What Makes a Better Binder for a Bacterial Deaminase-Reductase Domain

The target is a bacterial bifunctional deaminase-reductase C-terminal domain-containing protein from Actinomycetota; the sequence shown may be one domain of it.

Target sequence: MTTHFYTASSLDGFIATPEHSLEWLLSQDFDLEGPMAYPAFITRIGALVMGASTYEWLLREQQAWEYTQPAWVFTHRDLPVVDGADLRFAQGSVTEVFGDIAEAAGDKDIWVVGGGDLAGQFADAGLLDEIWVQFAPVTLGDGHPLLPRDLRLELLEVARNRGFVCAHHRVIKDE

Starting binder sequence: SEEEEREAADFRQVMLHLMILGNIPPPEPGESAEEVIRELERKFSPSTIEYIRERRDVLRRAFGLR

In silico complex, binder last:
Amino acid sequence: MTTHFYTASSLDGFIATPEHSLEWLLSQDFDLEGPMAYPAFITRIGALVMGASTYEWLLREQQAWEYTQPAWVFTHRDLPVVDGADLRFAQGSVTEVFGDIAEAAGDKDIWVVGGGDLAGQFADAGLLDEIWVQFAPVTLGDGHPLLPRDLRLELLEVARNRGFVCAHHRVIKDE
Amino acid sequence: SEEEEREAADFRQVMLHLMILGNIPPPEPGESAEEVIRELERKFSPSTIEYIRERRDVLRRAFGLR
């Protein structure tokens, strides 16, 4: 069982504009059957984790839900639920909840959907194992940071997917 | 078949992912698959649209489309 942070980023390390827009990303050419693409990645995932801002962004106007897996939302607020979604709202530290998340994942993996600060909290706790970033051929100059932590990484794989540089790293953990 | 149902469920998840990213409402049963694809074309690249068009029959099953 492995805990992944899997996301796209601008080349200069932002996962979204300050306004939480992704238009810069969606217009880019990307092969869904190519390296490190979402359809293959999601098949390995048994449980999801996200912050309140990510959850609210996913719901937006449509209130649609894509995930069949149990999903934890870390929040101190009362947030709406979505019909048909397996949602688990949590407060407190990631370490206090991780055991439940890992149990729900079973023999599959855990996906920290975002944001970068939540992935950073998993890393701070020694609970983040791998990072996958699809770097789009765009710079944003400002926005929400990819991963606002000082981490040491080992490269596992790099591949080109159209104009994207796709990188897969292991997080080097302190002993 | 069970295999076809599994294929449709897996594809449904991928399509909902794209629709959520693009802020596109999921279609209702009975809507046109070609119109769904046309709406996605406004937001996504040709490679993504080709991936979907190649799976048009699965798209129809996953969402109950025409």

Every structure and every binding result described here is a computer prediction, not a laboratory measurement.

Q: The starting design is the current lead. What happens when it takes p.Leu21Glu, p.Ser45Ala and p.Thr48Val together? Leu21, on the binder's first helix, lies against the target's Leu26 and Trp57. Ser45, in the loop before the third helix, touches the target's Asp29 and hydrogen-bonds to it. Thr48, early in the third helix, only grazes the target's Phe30 and Leu32.

A: Predicted binding is improved, and all three replacements join the current lead. Glu21 keeps Leu26 but gives up Trp57. Ala45 still touches Asp29, without the hydrogen bond, while the binder's Ser47 gains a backbone hydrogen bond to that same residue. Val48 now rests on Leu32. A greasier side chain facing Leu32 may help, but the three replacements are not tested apart.

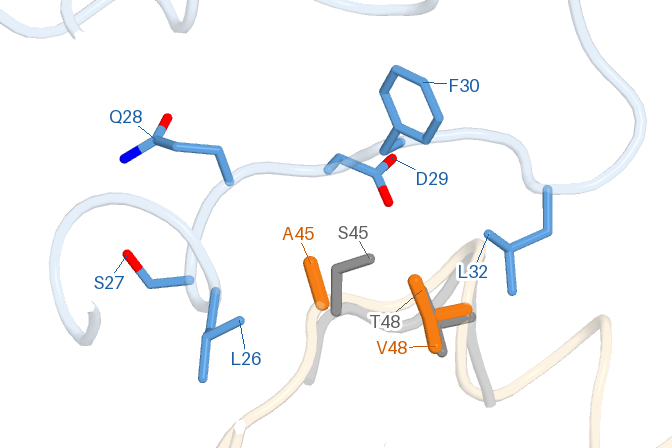
Close-up of p.Ser45Ala and p.Thr48Val, with the old side chains in gray, the new ones in orange and target residues, including Asp29 and Leu32, in blue. Only one of the repeated predictions is pictured each time, with dashes for its possible hydrogen bonds; the discussion ignores those that don't recur across predictions.

Q: What do p.Pro25Lys and p.Phe44His do to the current lead? Pro25, in the loop after the first helix, touches the target's Gln62. Phe44, in the loop before the third helix, lies against the target's Leu26.

A: This variant ranks far worse, so the current lead stays as it is. The model finds no placement it trusts, which leaves no new contacts to read. The cause stays open.

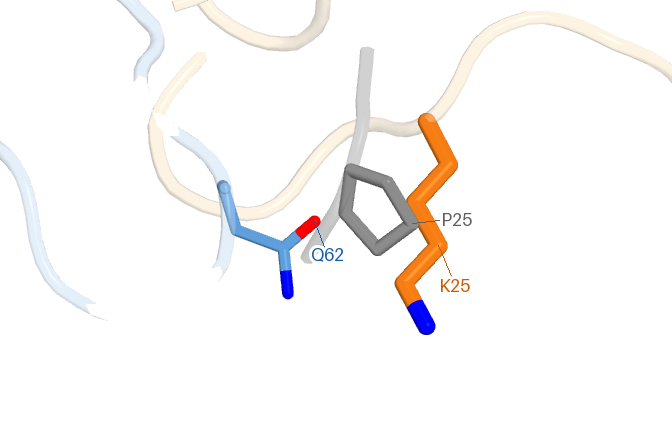
Close-up of p.Pro25Lys, laid onto the earlier design's pose, near the target's Gln62.

Q: How does the current lead respond to p.Leu16Val and p.His17Tyr, side by side on the first helix? Leu16 lies against the target's Glu66. His17 touches the target's Tyr38 and Glu66, and hydrogen-bonds to Glu66.

A: Predicted binding is greatly reduced, and neither replacement is kept. No reliable pose emerges, so the new contacts are unknown. Tyr is larger than His and may crowd this spot, though Val16 could equally be responsible.

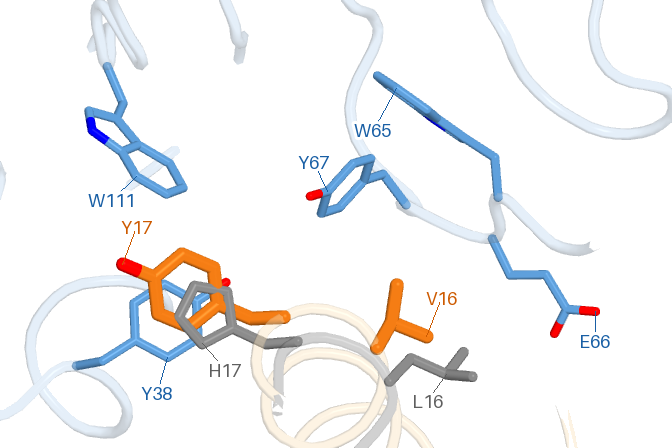
Close-up of p.Leu16Val and p.His17Tyr, with the target's Tyr38 and Glu66 among the residues drawn.

Q: What follows from p.Val14Tyr and p.Glu54Arg? Val14, on the first helix, sits against the target's Pro39. Glu54, on the third helix, is close to the target's Glu33, a residue of the same charge.

A: The variant ranks far worse, and the current lead is unchanged. Again the model offers no dependable pose. Arg54 would bring an opposite charge towards Glu33, so simple charge matching does not account for the result. Tyr is much bulkier than Val and may not fit beside Pro39.

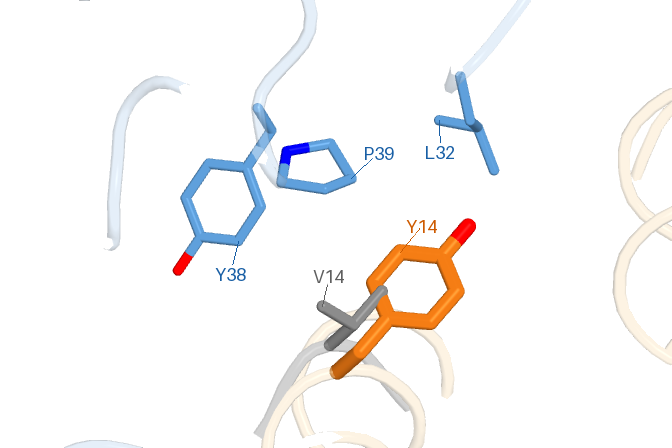
Close-up of p.Val14Tyr, with the target's Leu32, Tyr38 and Pro39.

Q: Glu21 on the first helix and Phe44 in the loop both touch the target's Leu26. What happens with p.Glu21Asp and p.Phe44Val?

A: Far worse is where this variant ranks, and both replacements are dropped. The pose is too uncertain to show what the new residues touch. Each is smaller than the one it replaces, so contact with Leu26 may weaken from two sides.

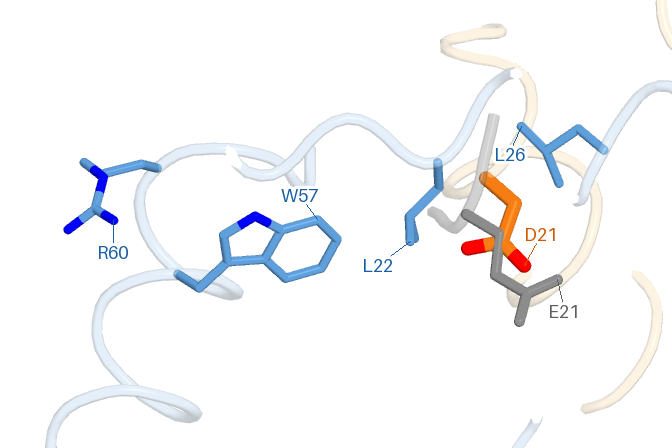
Close-up of p.Glu21Asp, with the target's Leu26, Trp57 and Arg60 among the residues drawn.

Q: What if p.Leu16Val is paired with p.Gly22Ser instead? Leu16 rests on the target's Glu66, while Gly22, near the end of the first helix, just brushes the target's Leu26.

A: Predicted binding is strongly reduced, and the current lead holds. There is no trustworthy pose to compare. Val is shorter than Leu and may fill the space by Glu66 less well. Val16 has now appeared with two different partners and done poorly each time, which is suggestive but does not isolate it.

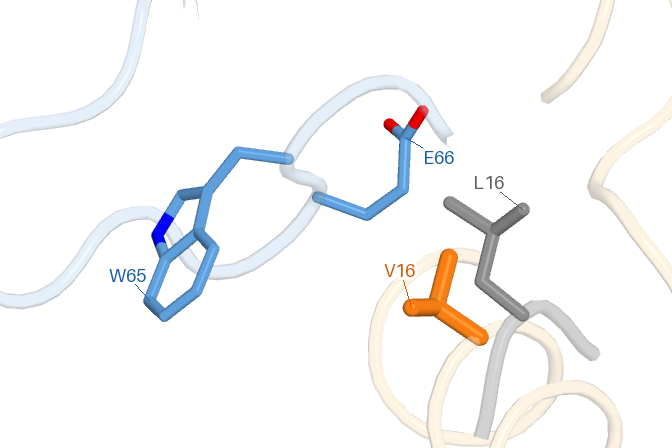
Close-up of p.Leu16Val, with the target's Trp65 and Glu66.

Q: What becomes of the current lead with p.Ile20Leu, p.Glu21Ser and p.Ala45Ser? Ile20, on the first helix, nestles against the target's Leu58, Ala64, Trp65 and Glu66, and its backbone hydrogen-bonds to Arg60. Glu21 touches the target's Leu26, and Ala45 touches Asp29.

A: The variant ranks far worse and is set aside. The model cannot place it with confidence. Ser45 is also the starting design's residue, so it is an unlikely sole culprit. Ser21 is shorter than Glu and may no longer reach Leu26.

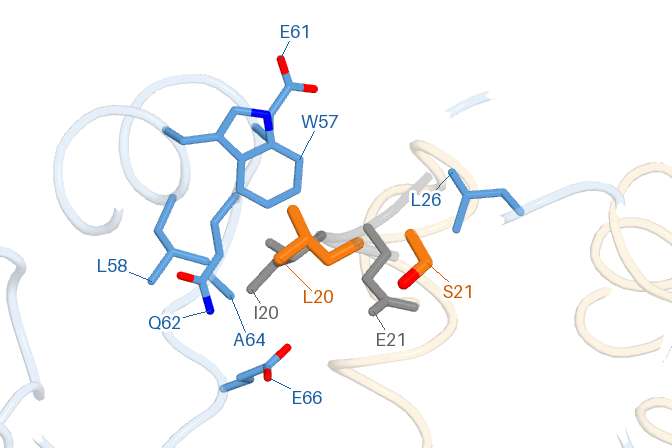
Close-up of p.Ile20Leu and p.Glu21Ser, with the target's Leu26, Leu58 and Ala64 among the residues drawn.

Q: How do p.Ala45Trp and p.Val48Ala fare? Ala45 contacts the target's Asp29 from the loop, and Val48 rests on the target's Leu32 from the third helix.

A: Predicted binding is much reduced, and the current lead keeps Ala45 and Val48. No settled pose is available. Trp is far larger than Ala and may crowd the surface near Asp29, but the loss of bulk at position 48 could matter too.

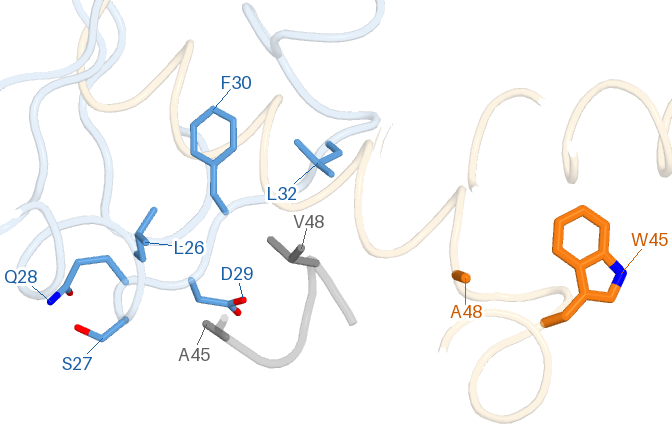
Close-up of p.Ala45Trp and p.Val48Ala, laid onto the earlier design's pose, with the target's Asp29 and Leu32 among the residues drawn.

Q: What do two acidic replacements, p.Leu16Glu and p.Asn23Glu, do? Leu16 lies against the target's Glu66. Asn23, in the loop after the first helix, touches the target's Arg60 and hydrogen-bonds to Arg60 and Gln62.

A: The variant ranks far worse, leaving the current lead in place. Its pose is not reliable enough to read. Glu16 would put a negative charge near the negative Glu66, and repulsion there is a likely contributor.

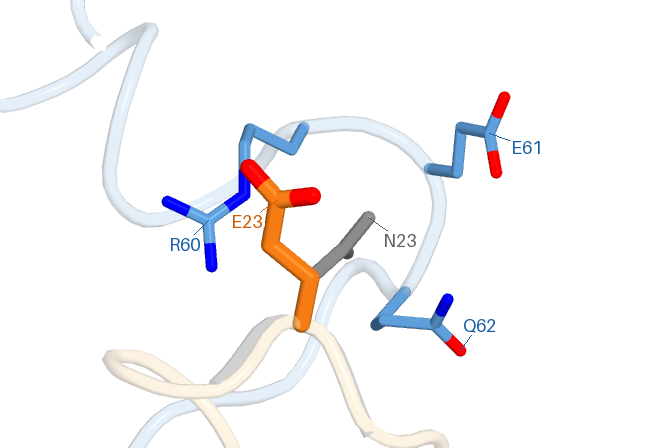
Close-up of p.Asn23Glu, laid onto the earlier design's pose, with the target's Arg60, Glu61 and Gln62.

Q: What happens when p.Pro25Lys is combined with p.Glu50Arg? Pro25 touches the target's Gln62. Glu50, on the third helix, has no steady contact with the target.

A: Predicted binding is improved, and both replacements enter the current lead. Lys25 makes no steady contact, and Arg50 comes close to the target's Arg162, which has the same charge. These contacts do not explain the gain. They do show that Lys25, present in an earlier variant that ranked far worse, is tolerated in this setting.

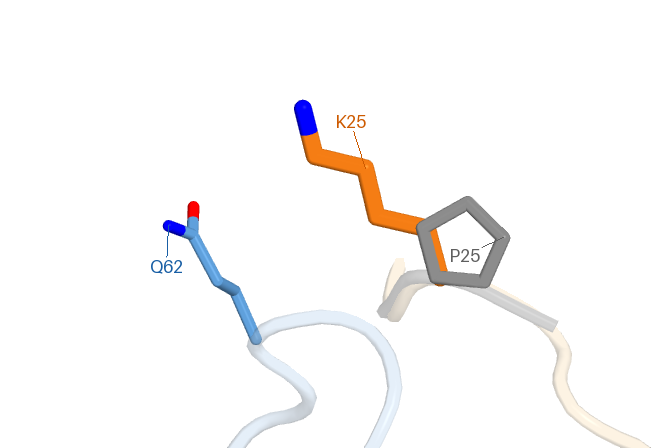
Close-up of p.Pro25Lys, with the target's Gln62.

Q: What is the effect of p.Leu16Pro and p.Met19Glu, both on the first helix? Leu16 rests on the target's Glu66, and Met19 has no steady target contact.

A: The variant ranks far worse, and neither replacement is kept. The model gives no firm pose. Pro commonly disrupts helices, so Pro16 may disturb the very segment that carries many of the contacts.

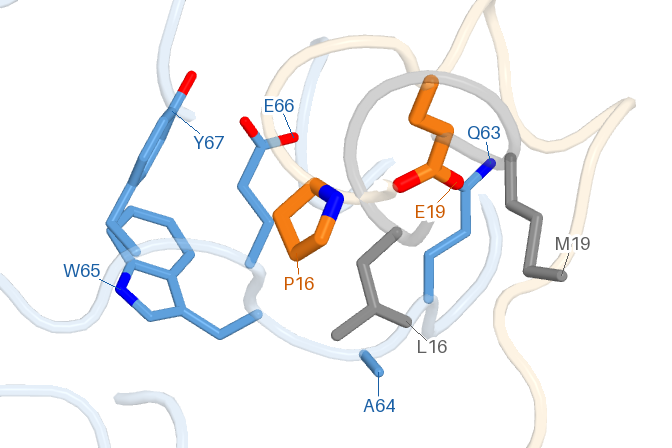
Close-up of p.Leu16Pro and p.Met19Glu, laid onto the earlier design's pose, with the target's Ala64, Trp65 and Glu66 among the residues drawn.

Q: How does the current lead take p.Ile20Leu with p.Phe44Leu? Ile20 sits against the target's Leu58, Ala64 and Glu66, with a backbone hydrogen bond to Arg60. Phe44 covers the target's Leu26.

A: Predicted binding is greatly reduced, so the current lead remains. This time the contacts can be read. Leu20 shifts to the target's Trp57, Glu61 and Gln62 and loses the bond to Arg60, while Leu44 has no steady contact. Elsewhere, the binder's Gln13 hydrogen-bonds to Thr68 and Pro26 touches Gln63, but Asn23 no longer touches Arg60. The lost contacts at positions 20 and 44 probably outweigh the new ones.

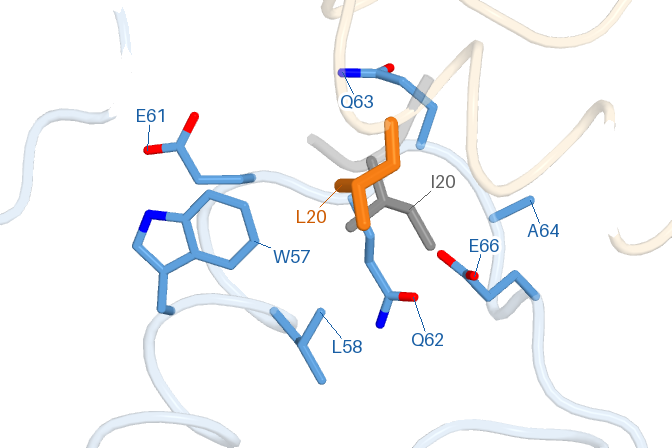
Close-up of p.Ile20Leu, with the target's Trp57, Leu58, Gln62 and Ala64 among the residues drawn.

Q: What do p.Gln13Arg, p.Leu16Tyr and p.Glu21Asn do along the first helix? Gln13 hydrogen-bonds to the target's Gln69, Leu16 lies against Glu66, and Glu21 touches Leu26.

A: The variant ranks far worse and is not adopted. Arg13 moves to the target's Ile42, Tyr16 touches Ala64 and Glu66, and Asn21 meets Trp57 instead of Leu26. Pro26 gains Gln63. However, His17 loses both its contact and its hydrogen bond with Glu66, and Leu18 loses Leu32. The bulk of Tyr16 may push these neighbors out of place.

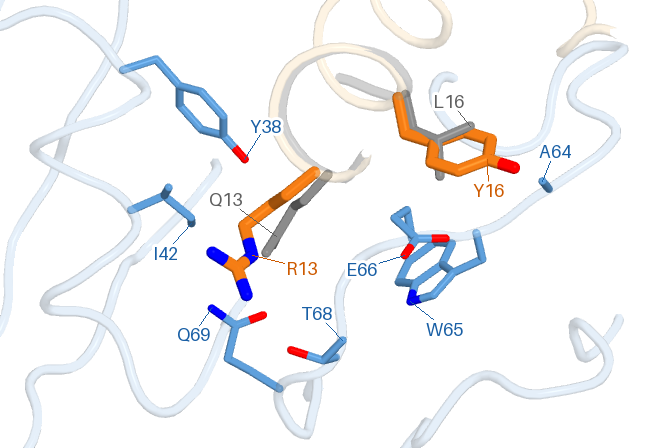
Close-up of p.Gln13Arg and p.Leu16Tyr, with the target's Ile42, Ala64, Glu66 and Gln69 among the residues drawn.

Q: What happens with p.Asn23Gln, p.Ala45Glu and p.Arg55His? Asn23 touches the target's Arg60 and Glu61 and hydrogen-bonds to Glu61. Ala45 touches Asp29. Arg55, on the third helix, forms a salt bridge with the target's Glu33.

A: Predicted binding is sharply reduced, and the current lead is retained. No confident arrangement is found. Glu45 would set a negative charge beside the negative Asp29, a plausible penalty, but the other two replacements may share the blame.

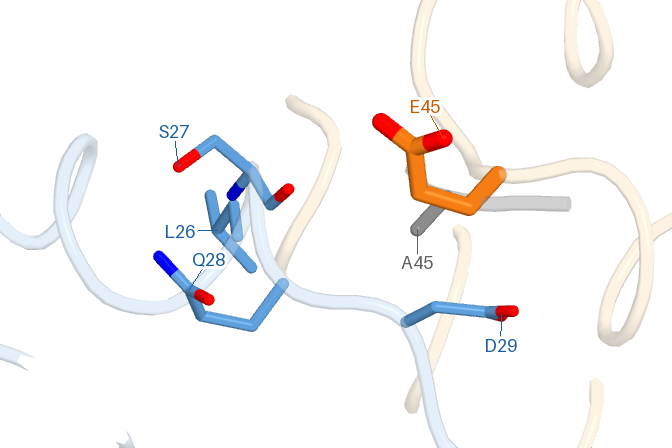
Close-up of p.Ala45Glu, with the target's Leu26, Ser27, Gln28 and Asp29.

Q: What do p.Leu16Ile and p.Phe44Trp change? Leu16 lies against the target's Glu66, and Phe44 against Leu26.

A: The variant ranks far worse, although Ile16 and Trp44 keep those same partners. There are even gains: the binder's Arg12 forms a salt bridge with Glu66, Ala45 pairs backbone to backbone with Leu26, and the Ser47 side chain hydrogen-bonds to the backbone of Phe30. Against them, His17 loses its contact and hydrogen bond with Glu66, and Leu18 loses Leu32. Those losses may weigh more. The current lead stands.

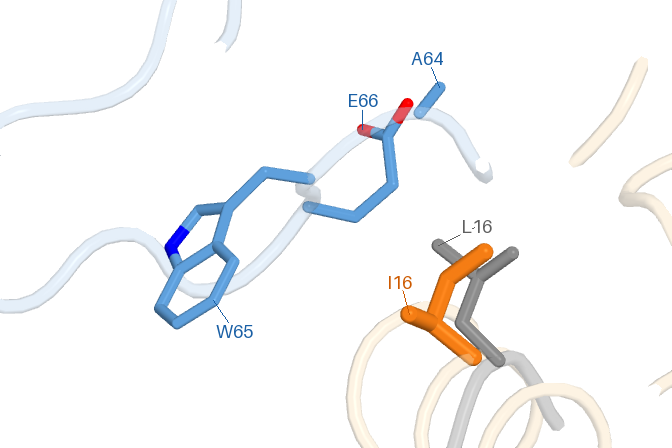
Close-up of p.Leu16Ile, with the target's Ala64, Trp65 and Glu66.

Q: What is the result of p.Ile20Val with p.Glu21Leu, which restores the starting residue at position 21? Ile20 contacts the target's Leu58, Ala64 and Glu66 and has a backbone hydrogen bond to Arg60. Glu21 touches Leu26.

A: Predicted binding is essentially unchanged, and the current lead is kept. Val20 holds the backbone bond but loses the side-chain contacts. Leu21 touches both Leu26 and Trp57, and the Lys25 backbone gains a hydrogen bond to Gln62. The smaller Val20 may cost about as much as the new contacts return.

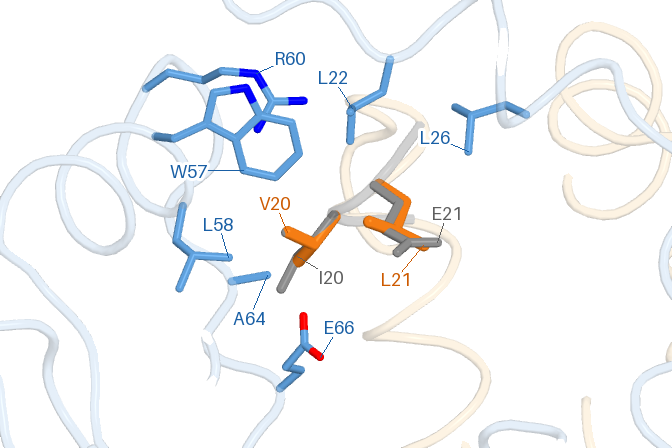
Close-up of p.Ile20Val and p.Glu21Leu, with the target's Leu26, Trp57, Leu58 and Ala64 among the residues drawn.

Q: What happens with p.Phe44His and p.Arg60Glu? Phe44 lies against the target's Leu26. The binder's Arg60, on the third helix, has no steady target contact.

A: The variant ranks better, and both replacements become part of the current lead. His44 still rests on Leu26, and Glu60 remains without steady contact. His is aromatic like Phe, which may help it keep its place, but the contacts do not explain why the prediction improves.

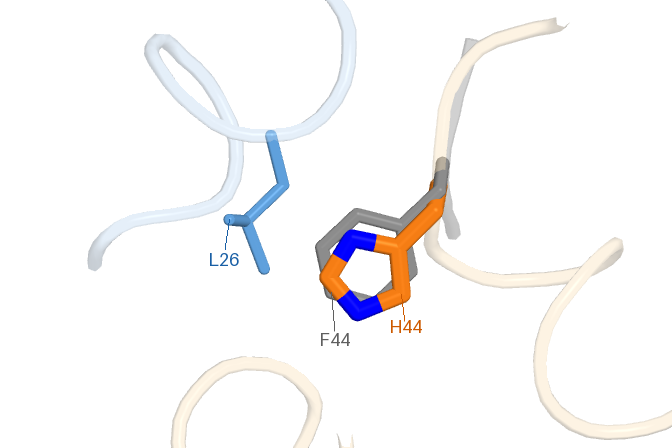
Close-up of p.Phe44His, with the target's Leu26.

Q: How does the current lead respond to p.Asn23Gly and p.Arg55His? Asn23 touches the target's Arg60 and hydrogen-bonds to Glu61, and Arg55 forms a salt bridge with Glu33.

A: Predicted binding is greatly reduced, and neither replacement is kept. The pose is too uncertain to interpret. Gly has no side chain with which to replace Asn23's contacts, a likely part of the loss, though His55 may also contribute.

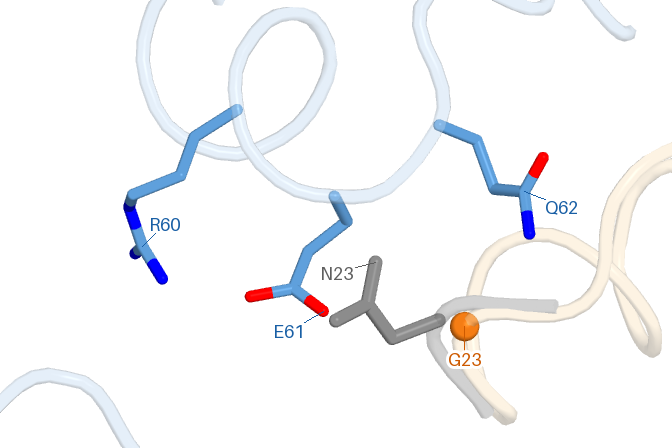
Close-up of p.Asn23Gly, with the target's Arg60, Glu61 and Gln62.

The overall best is therefore the current lead carrying Glu21, Lys25, His44, Ala45, Val48, Arg50 and Glu60. It is predicted to rank far better than the starting design.

Best design sequence: SEEEEREAADFRQVMLHLMIEGNIKPPEPGESAEEVIRELERKHAPSVIRYIRERRDVLERAFGLR

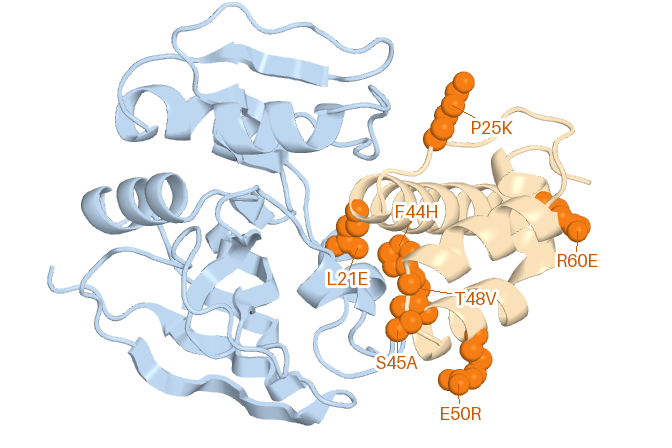
The whole final complex, with the target in pale blue, the binder in pale orange and the side chains that differ from the start as orange spheres.

What does this target want from a binder? The predictions favor a first helix that keeps Leu16 against the target's Glu66, His17 on Tyr38 and Glu66, and Ile20 among Leu58, Ala64, Trp65 and Glu66. Position 16 is the most consistent: Val, Glu, Pro, Tyr and Ile all appear only in variants that rank far worse, though always with companions. At position 20, Leu does poorly in two combinations, while Val is tolerated alongside Leu21. At position 21, Glu and Leu both serve, whereas the shorter Asp, Ser and Asn appear only in poor combinations.

In the loops, Asn23 is worth keeping for its polar contacts with Arg60 and Glu61. Position 44 suits an aromatic side chain against Leu26, with His in the best design, but Trp does poorly in its one combination and His itself fails in an earlier one. A small residue suits position 45 beside Asp29, where bulk or negative charge is best avoided. On the third helix, the predictions favor Val48 against Leu32 and Arg55 paired with the oppositely charged Glu33.

Lys25, Arg50 and Glu60 belong to the best design without any contact that explains their value, so they are better copied with caution than turned into rules. Most replacements arrive in company, and these lessons remain computed tendencies until binding is measured.